# Mutations in a minibinder against free methionine-R-sulfoxide reductase

The target, bacterial free methionine-R-sulfoxide reductase: MNFENLKPQVIALLSEANAERDIKLKNLCQLLTDNVDYYNWVGFYFANHENKTLHLGPYVGAETDHIVIPFGKGICGQVAESNQNFVVPDVTAQDNYIACSFTVKSEIVVPLFVNGKNIGQIDIDSHVIDPFTEADERFLEFVNQEVAKLF

The starting binder, 65 residues long: SEAEDVAMFDALRARLNGIIAKYQDRYRRGADDPAVDRGLFNEYQKYYAKFRKHRRRIAAHRARR

Predicted structure:
């Protein structure tokens, strides 16, 4: 996947004047899922460090029951503690895997830093096994760098 | 060779799945030891780096076809 054509669109979308942040982030999730055919669920979670919980923000895709995720729990909760990307190429080997739907085959979570502080993450589920490469990680890091400017 | 890289890729995927299974077992049991969980995460990331390496090699073989 070549993400170079998407980068200007991300910048333009997030730079729109007078749009509220959550609307920009919802539109960003839509842009990503519309342009990357293996990004089947795209959403943001935001960290509450006092309670040590992640809270679901704007997203596009199937409804989910994972509205609040404790730090350390599952893939997203581990990223909240590790501050590192977490890529799961294949979730189908786990009959009791905590996922929002049976069609999810893989997941990538990239932390969102503002001034060096982990304030949340972008979470992407895919219906394809092993679709995410270094190109996806670098692109989603770029996306989060641009999102950070809204905070 | 491509066949060797595919075999390593498949073996590394199985190792990654095994580590995820350990995470989920600990989560299900309510295990609460951050040092153990950090160790599993670090082990996962080590094997994930190798997994990416072999994926790049497979892509390189196929691009020369």
């Amino acid at each position: 996947m070549n993400f170079e054509n998407l980068k200007p669109q991300v910048i333009a979308l997030l730079s729109e004047a007078n749009a509220e942040r959550d609307i920009k982030l919802k539109n960003l999730c839509q842009l990503l899922t519309d342009n990357v055919d293996y990004y089947n669920w795209v959403g943001f979670y935001f960290a509450n460090h006092e309670n040590k919980t992640l809270h679901l923000g704007p997203y596009v895709g199937a409804e989910t029951d994972h509205i609040v995720i404790p730090f350390g729990k599952g893939i997203c909760g581990q990223v909240a503690e590790s501050n590192q990307n977490f890529v799961v190429p294949d979730v189908t080997a786990q009959d009791n895997y905590i996922a929002c739907s049976f069609t999810v085959k893989s997941e990538i979570v990239v932390p969102l830093f503002v001034n060096g502080k982990n304030i949340g993450q972008i979470d992407i589920d895919s219906h394809v096994i092993d679709p995410f490469t270094e190109a996806d990680e670098r692109f989603l890091e770029f996306v989060n760098q641009e999102v950070a400017k809204l905070f | 060779s491509e066949a060797e890289d595919v075999a390593m890729f498949d073996a590394l995927r199985a190792r990654l799945n095994g580590i995820i299974a350990k995470y989920q077992d600990r989560y299900r049991r309510g295990a609460d030891d951050p040092a153990v969980d950090r160790g599993l995460f670090n082990e996962y990331q080590k094997y994930y780096a190798k997994f990416r390496k072999h994926r790049r090699r497979i892509a390189a073989h196929r691009a020369r076809r």

The site centred on a hydrophobic stretch of the target, the strand residues Phe86, Val87 and Val88 followed by Pro89. On one side lay the target's Lys73, Gly74 and Gln78, and on the other its acidic Asp130, Glu134 and Glu137. The binder covered this surface with two helices.

All structures and effects on binding were inferred from computational predictions, not measured. Each mutant was made from the running best and compared with it, and its mutations were carried forward only if it ranked higher.

## Isoleucine in place of Gln24

The binder with isoleucine in place of Gln24 was predicted to match the starting design. In the first helix, glutamine had rested against the target's Tyr97, whereas isoleucine lay against its Gln94. Binder Tyr27 gained contact with target Gly74, while binder Asn17 lost a backbone hydrogen bond to target Gln94. These small exchanges may have cancelled out.

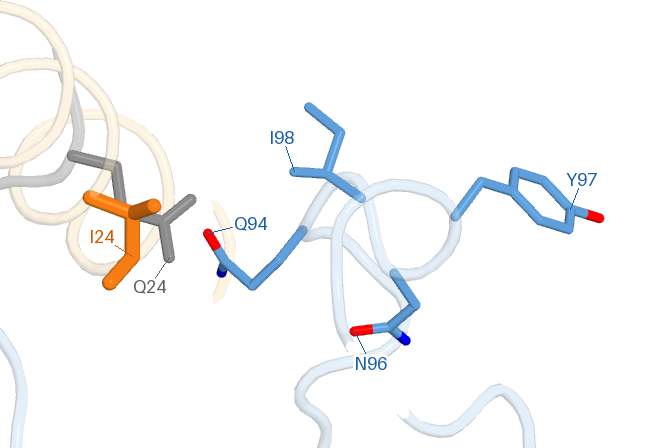
Isoleucine (orange) in place of binder Gln24 (gray), with target Gln94, Asn96, Tyr97 and Ile98 in blue. Here and below, any dashes link polar atoms that lie close in one sampled model; the text goes by what most predictions agree on, which may be fewer bonds.

## Methionine in place of Tyr27 and Arg55

In silico, methionine in place of both Tyr27 and Arg55 lowered affinity for the target. Tyr27, in the first helix, had contacted target Lys73 and Ile98. Arg55, in the second, had formed a salt bridge with target Asp130 and a hydrogen bond to the backbone of target Phe132. Methionine offered neither a ring nor a charge, but the mutant could not be placed reliably on the target, and neither mutation could be blamed alone.

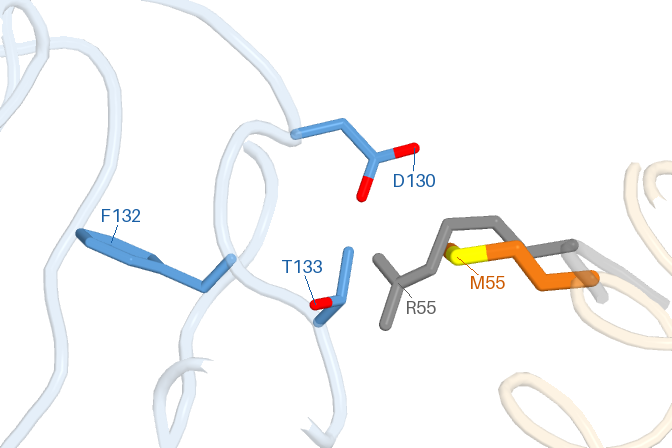
Methionine in place of binder Arg55, with target Asp130, Phe132 and Thr133.

## Leucine in place of Tyr44

With leucine in place of Tyr44, predicted binding worsened. From the second helix, tyrosine had lain against target Phe86 and Val87 and hydrogen-bonded to the latter's backbone. Leucine kept the hydrophobic character without the ring or hydroxyl. Its binding geometry was uncertain, but the result suggested that hydrophobicity alone was insufficient here.

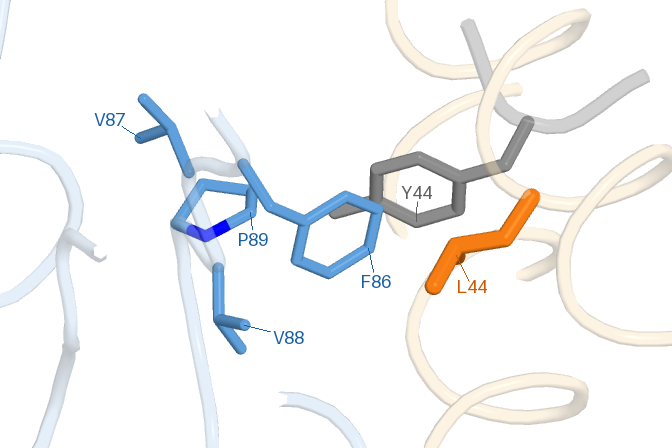
Leucine in place of binder Tyr44, with target Phe86, Val87, Val88 and Pro89.

## Arginine in place of Leu16

The variant with arginine in place of Leu16 lost predicted affinity. This first-helix leucine had only grazed target Pro89. A long, charged side chain may have been hard to accommodate beside the hydrophobic stretch, although there was no dependable model of the complex to confirm this.

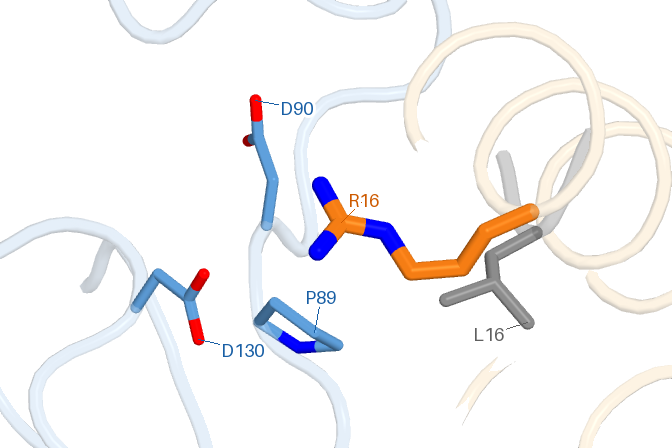
Arginine in place of binder Leu16, with target Pro89, Asp90 and Asp130.

## Histidine in place of Tyr44

Histidine in place of Tyr44 was a predicted gain for binding. Histidine preserved the contact with target Phe86 and the hydrogen bond to the backbone of target Val87, though it no longer packed against that valine. Binder Ala21 gained contact with target Gln94, to which binder Asn17 lost its hydrogen bond. A smaller polar ring may have fitted the strand more comfortably. This mutant became the running best.

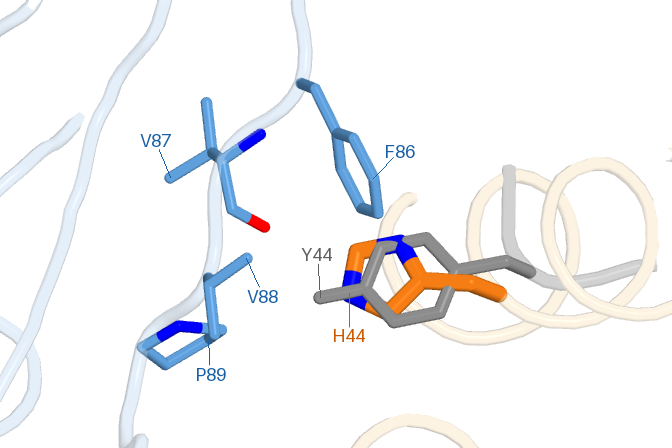
Histidine in place of binder Tyr44, with target Phe86, Val87, Val88 and Pro89.

## Methionine in place of His44

What methionine in place of His44 produced was much weaker computed binding. Flexible methionine could supply neither histidine's flat face against target Phe86 nor its hydrogen-bond donor. The model settled on no trustworthy arrangement, but the outcome agreed with that for leucine in suggesting a preference for a ring.

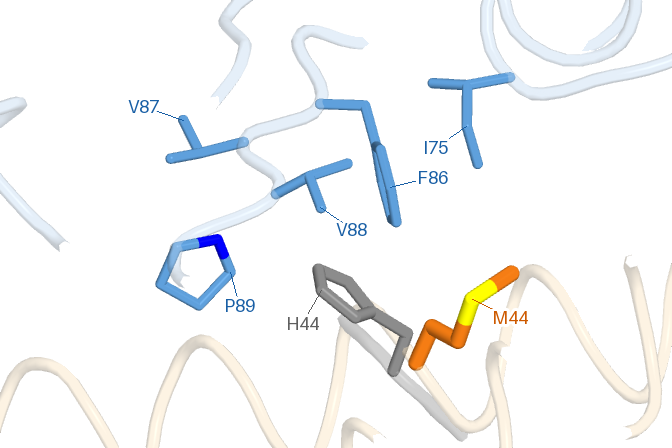
Methionine in place of binder His44, with target Ile75 and Phe86 through Pro89.

## Leucine in place of Arg38 and asparagine in place of Gln45

The binder with leucine in place of Arg38 and asparagine in place of Gln45 was predicted to underperform the running best. Both positions lay in the second helix. At position 38, old and new side chains alike only brushed the target. Gln45 had hydrogen-bonded to the backbone of target Asn85, and asparagine, shorter by a methylene group, lost that bond. Insufficient reach was a plausible cause, although the mutations were not tested separately.

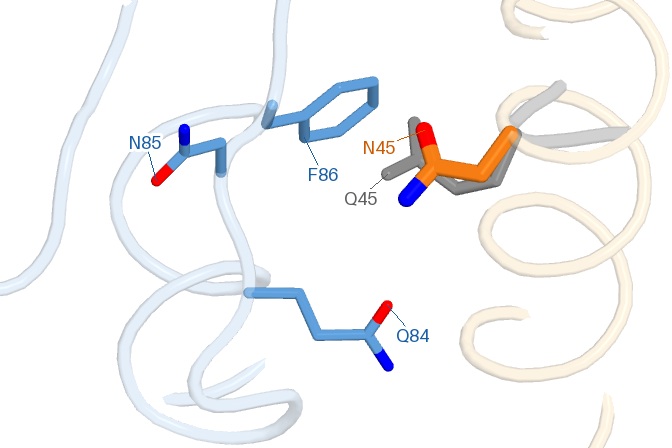
Asparagine in place of binder Gln45, with target Gln84, Asn85 and Phe86.

## Methionine in place of Tyr23

In silico, methionine in place of Tyr23 raised affinity greatly. This first-helix tyrosine had hydrogen-bonded to the target at Gln78 and the backbone of Gly72 and Gly74. Methionine gave up those bonds, stayed against Gly74 and Gln78, and also reached target Phe86. Because buried hydrogen bonds must repay the cost of shedding water, a flexible nonpolar chain may have suited this spot better.

Elsewhere, binder Leu16 settled against target Pro89, and binder Asp37 and Arg38 formed salt bridges with target Lys73 and Glu81, respectively. Binder Arg52 no longer sat near the like charge of target Arg138, while binder His44 lost its hydrogen bond. The benefit may therefore have been spread across the interface. Met23 joined His44 in the running best.

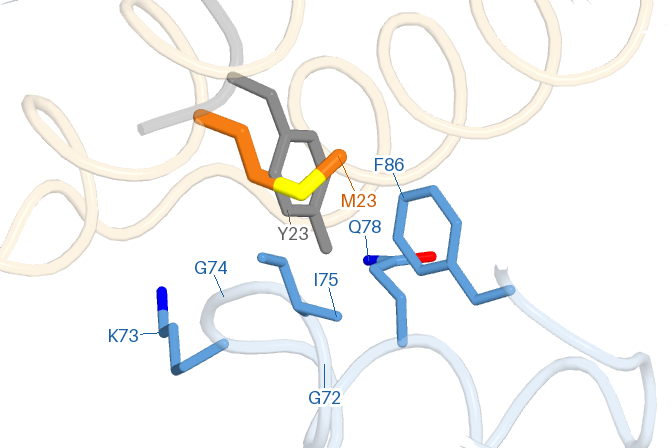
Methionine in place of binder Tyr23, with target Gly72, Gly74, Gln78 and Phe86.

## Tyrosine in place of Phe9 and glutamine in place of Ala21

With tyrosine in place of Phe9 and glutamine in place of Ala21, modelled binding improved. Both original residues, in the first helix, had scarcely reached the target. Tyr9 now lay against target Asp130 and hydrogen-bonded to it, while Gln21 bonded to the backbone of target Val91 and Thr92 and contacted the adjacent Ala93. Binder Arg13 also gained a salt bridge with target Asp90, and binder His44 a contact with target Val88.

Each mutation brought a polar group within reach of a target loop, but their separate contributions were unknown. Both were carried forward.

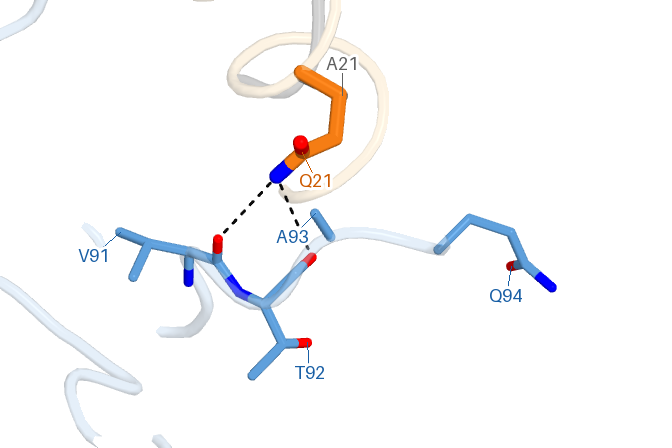
Glutamine in place of binder Ala21, with target Val91, Thr92, Ala93 and Gln94.

## Alanine in place of Arg38

The variant with alanine in place of Arg38 kept its predicted affinity. Shortening the side chain removed its packing and salt bridge with target Glu81, leaving a glancing contact with target Gln78. That ion pair apparently contributed little, as is common where water competes for the charges. The running best retained arginine.

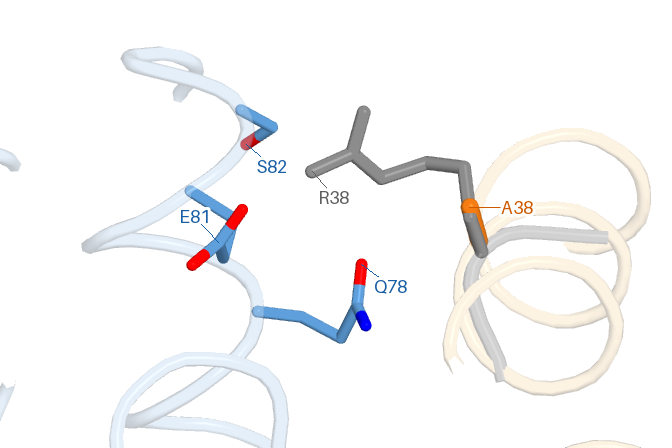
Alanine in place of binder Arg38, with target Gln78, Glu81 and Ser82.

## Valine in place of Arg56

Valine in place of Arg56 was computed to be binding-neutral. Arginine, late in the second helix, had paired with target Glu134, whereas valine made no lasting contact. Binder Arg52 also engaged that glutamate, which may have made Arg56 redundant.

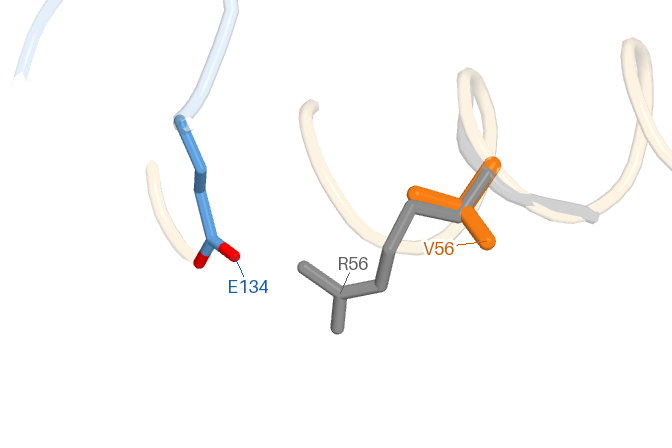
Valine in place of binder Arg56, with target Glu134.

## Glutamate in place of Met23

Glutamate in place of Met23 produced weaker predicted binding. It hydrogen-bonded to the backbone of target Gly74 but lost methionine's packing against target Gly74, Gln78 and Phe86. Binder Asn17 and Ile20 also lost contacts with target Asp90 and Val91, respectively. As with tyrosine, hydrogen bonding here seemed a poor substitute for nonpolar contact extending to Phe86.

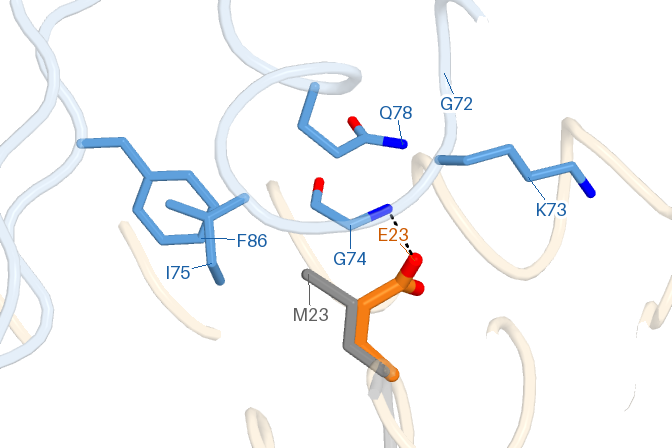
Glutamate in place of binder Met23, with target Gly74, Gln78 and Phe86.

## Histidine in place of Gln24

The binder with histidine in place of Gln24 was predicted to match the running best. In this background glutamine only skimmed target Gly74 and Ile75, and histidine only skimmed Ile75. Together with the earlier isoleucine mutant, this suggested a tolerant position at the margin of the interface.

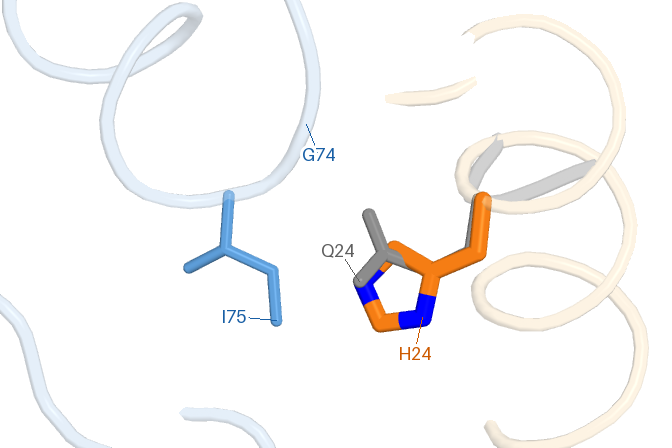
Histidine in place of binder Gln24, with target Gly74 and Ile75.

## Valine in place of Tyr48 and glutamate in place of Arg55

In silico, valine in place of Tyr48 together with glutamate in place of Arg55 lowered affinity sharply. From the second helix, Tyr48 had covered target Val87 and Pro89, but valine hardly reached Val87. Glutamate lost arginine's salt bridge to target Asp130 and its hydrogen bond to the backbone of target Phe132, and brought negative charge toward an acidic patch. Binder Arg13 shifted from target Asp90 to Asp130. Lost packing, reversed charge or both could have accounted for the decline.

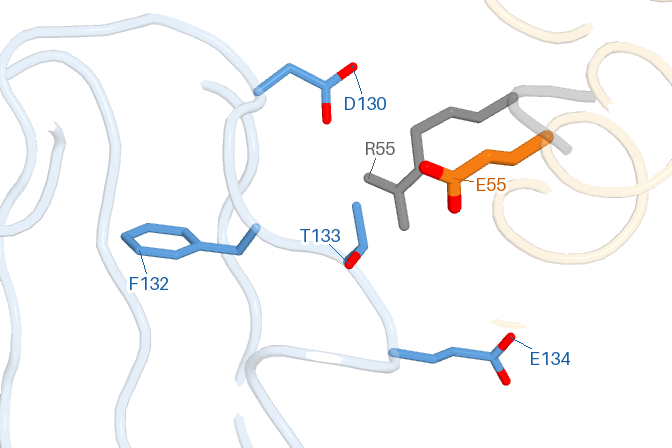
Glutamate in place of binder Arg55, with target Asp130, Phe132, Thr133 and Glu134.

## Proline in place of Tyr9

With proline in place of Tyr9, predicted binding worsened. Tyrosine's hydrogen bond and packing with target Asp130 disappeared, and proline found no stable partner. Lacking a backbone amide hydrogen, proline may also have disturbed the first helix, so the loss could not be assigned to the missing contacts alone.

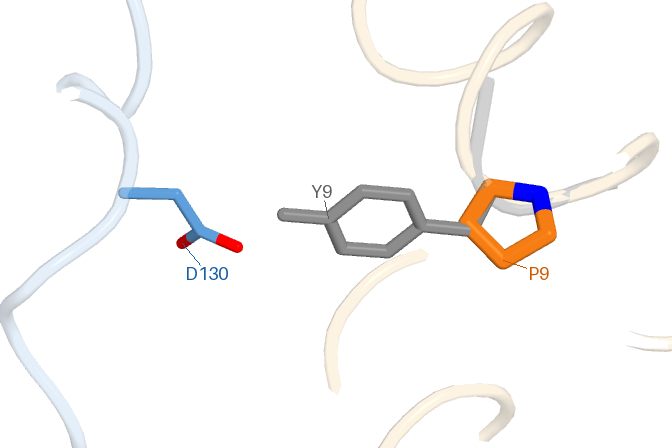
Proline in place of binder Tyr9, with target Asp130.

## Arginine in place of His44

The variant with arginine in place of His44 suffered a large loss of predicted affinity. Arginine still met target Phe86 and even hydrogen-bonded to the backbone of target Val87, but lost histidine's contact with target Val88. Binder Arg13 and Leu16 also parted from target Ile129 and Pro89, respectively, although other first-helix contacts formed. The hydrogen bond was evidently not enough, and a compact ring best explained the series at this position.

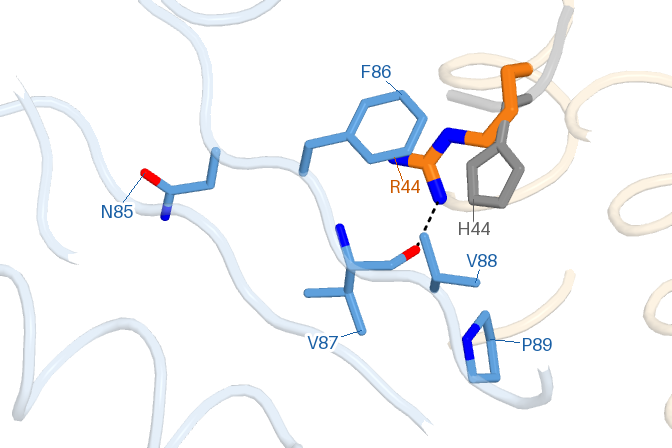
Arginine in place of binder His44, with target Asn85 through Pro89.

## Asparagine in place of Arg38

Asparagine in place of Arg38 was neutral for modelled binding. It exchanged the salt bridge with target Glu81 for a hydrogen bond to target Gln78. Since alanine had done about as well with neither, the position seemed to depend little on either interaction. The running best was unchanged.

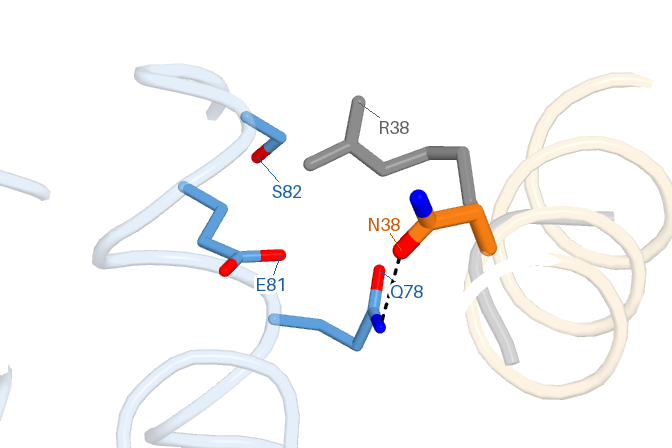
Asparagine in place of binder Arg38, with target Gln78, Glu81 and Ser82.

## The resulting design and the target's preferences

The best design overall carried tyrosine in place of Phe9, glutamine in place of Ala21, methionine in place of Tyr23 and histidine in place of Tyr44. It was predicted to bind far better than the starting binder, and its interface was modelled with confidence.

Its sequence: SEAEDVAMYDALRARLNGIIQKMQDRYRRGADDPAVDRGLFNEHQKYYAKFRKHRRRIAAHRARR

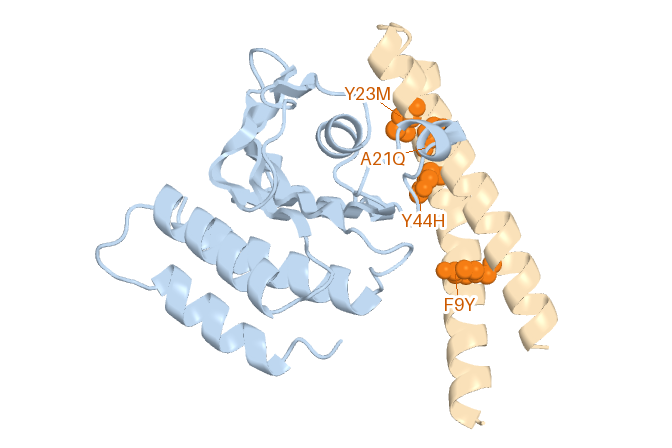
The whole final complex, with the target in pale blue, the binder in pale orange and the side chains that differ from the start as orange spheres.

The predictions favored a binder that met target Phe86 from both helices, with a flexible nonpolar methionine at position 23 and a compact histidine ring at position 44. Binder Leu16, Ile20, Phe41, Tyr48 and Phe51 completed the cover of the hydrophobic stretch, although of these only Leu16 was mutated on its own.

Around this core, the predictions favored polar side chains long enough to reach the target's loops: Tyr9 and Gln21, introduced together, and probably Gln45. Binder Arg52 and Arg55 complemented the acidic patch, although Arg52 was never varied and Arg55 was changed only alongside other residues. Binder positions 24, 38 and 56 tolerated the single mutations tried, even when a salt bridge was lost.

The binder changes to avoid, on these predictions, were leucine, methionine or arginine at position 44, glutamate or a return to tyrosine at 23, arginine at 16 and proline at 9. Among the paired changes, the most damaging was shrinking Tyr48 while reversing the charge of Arg55.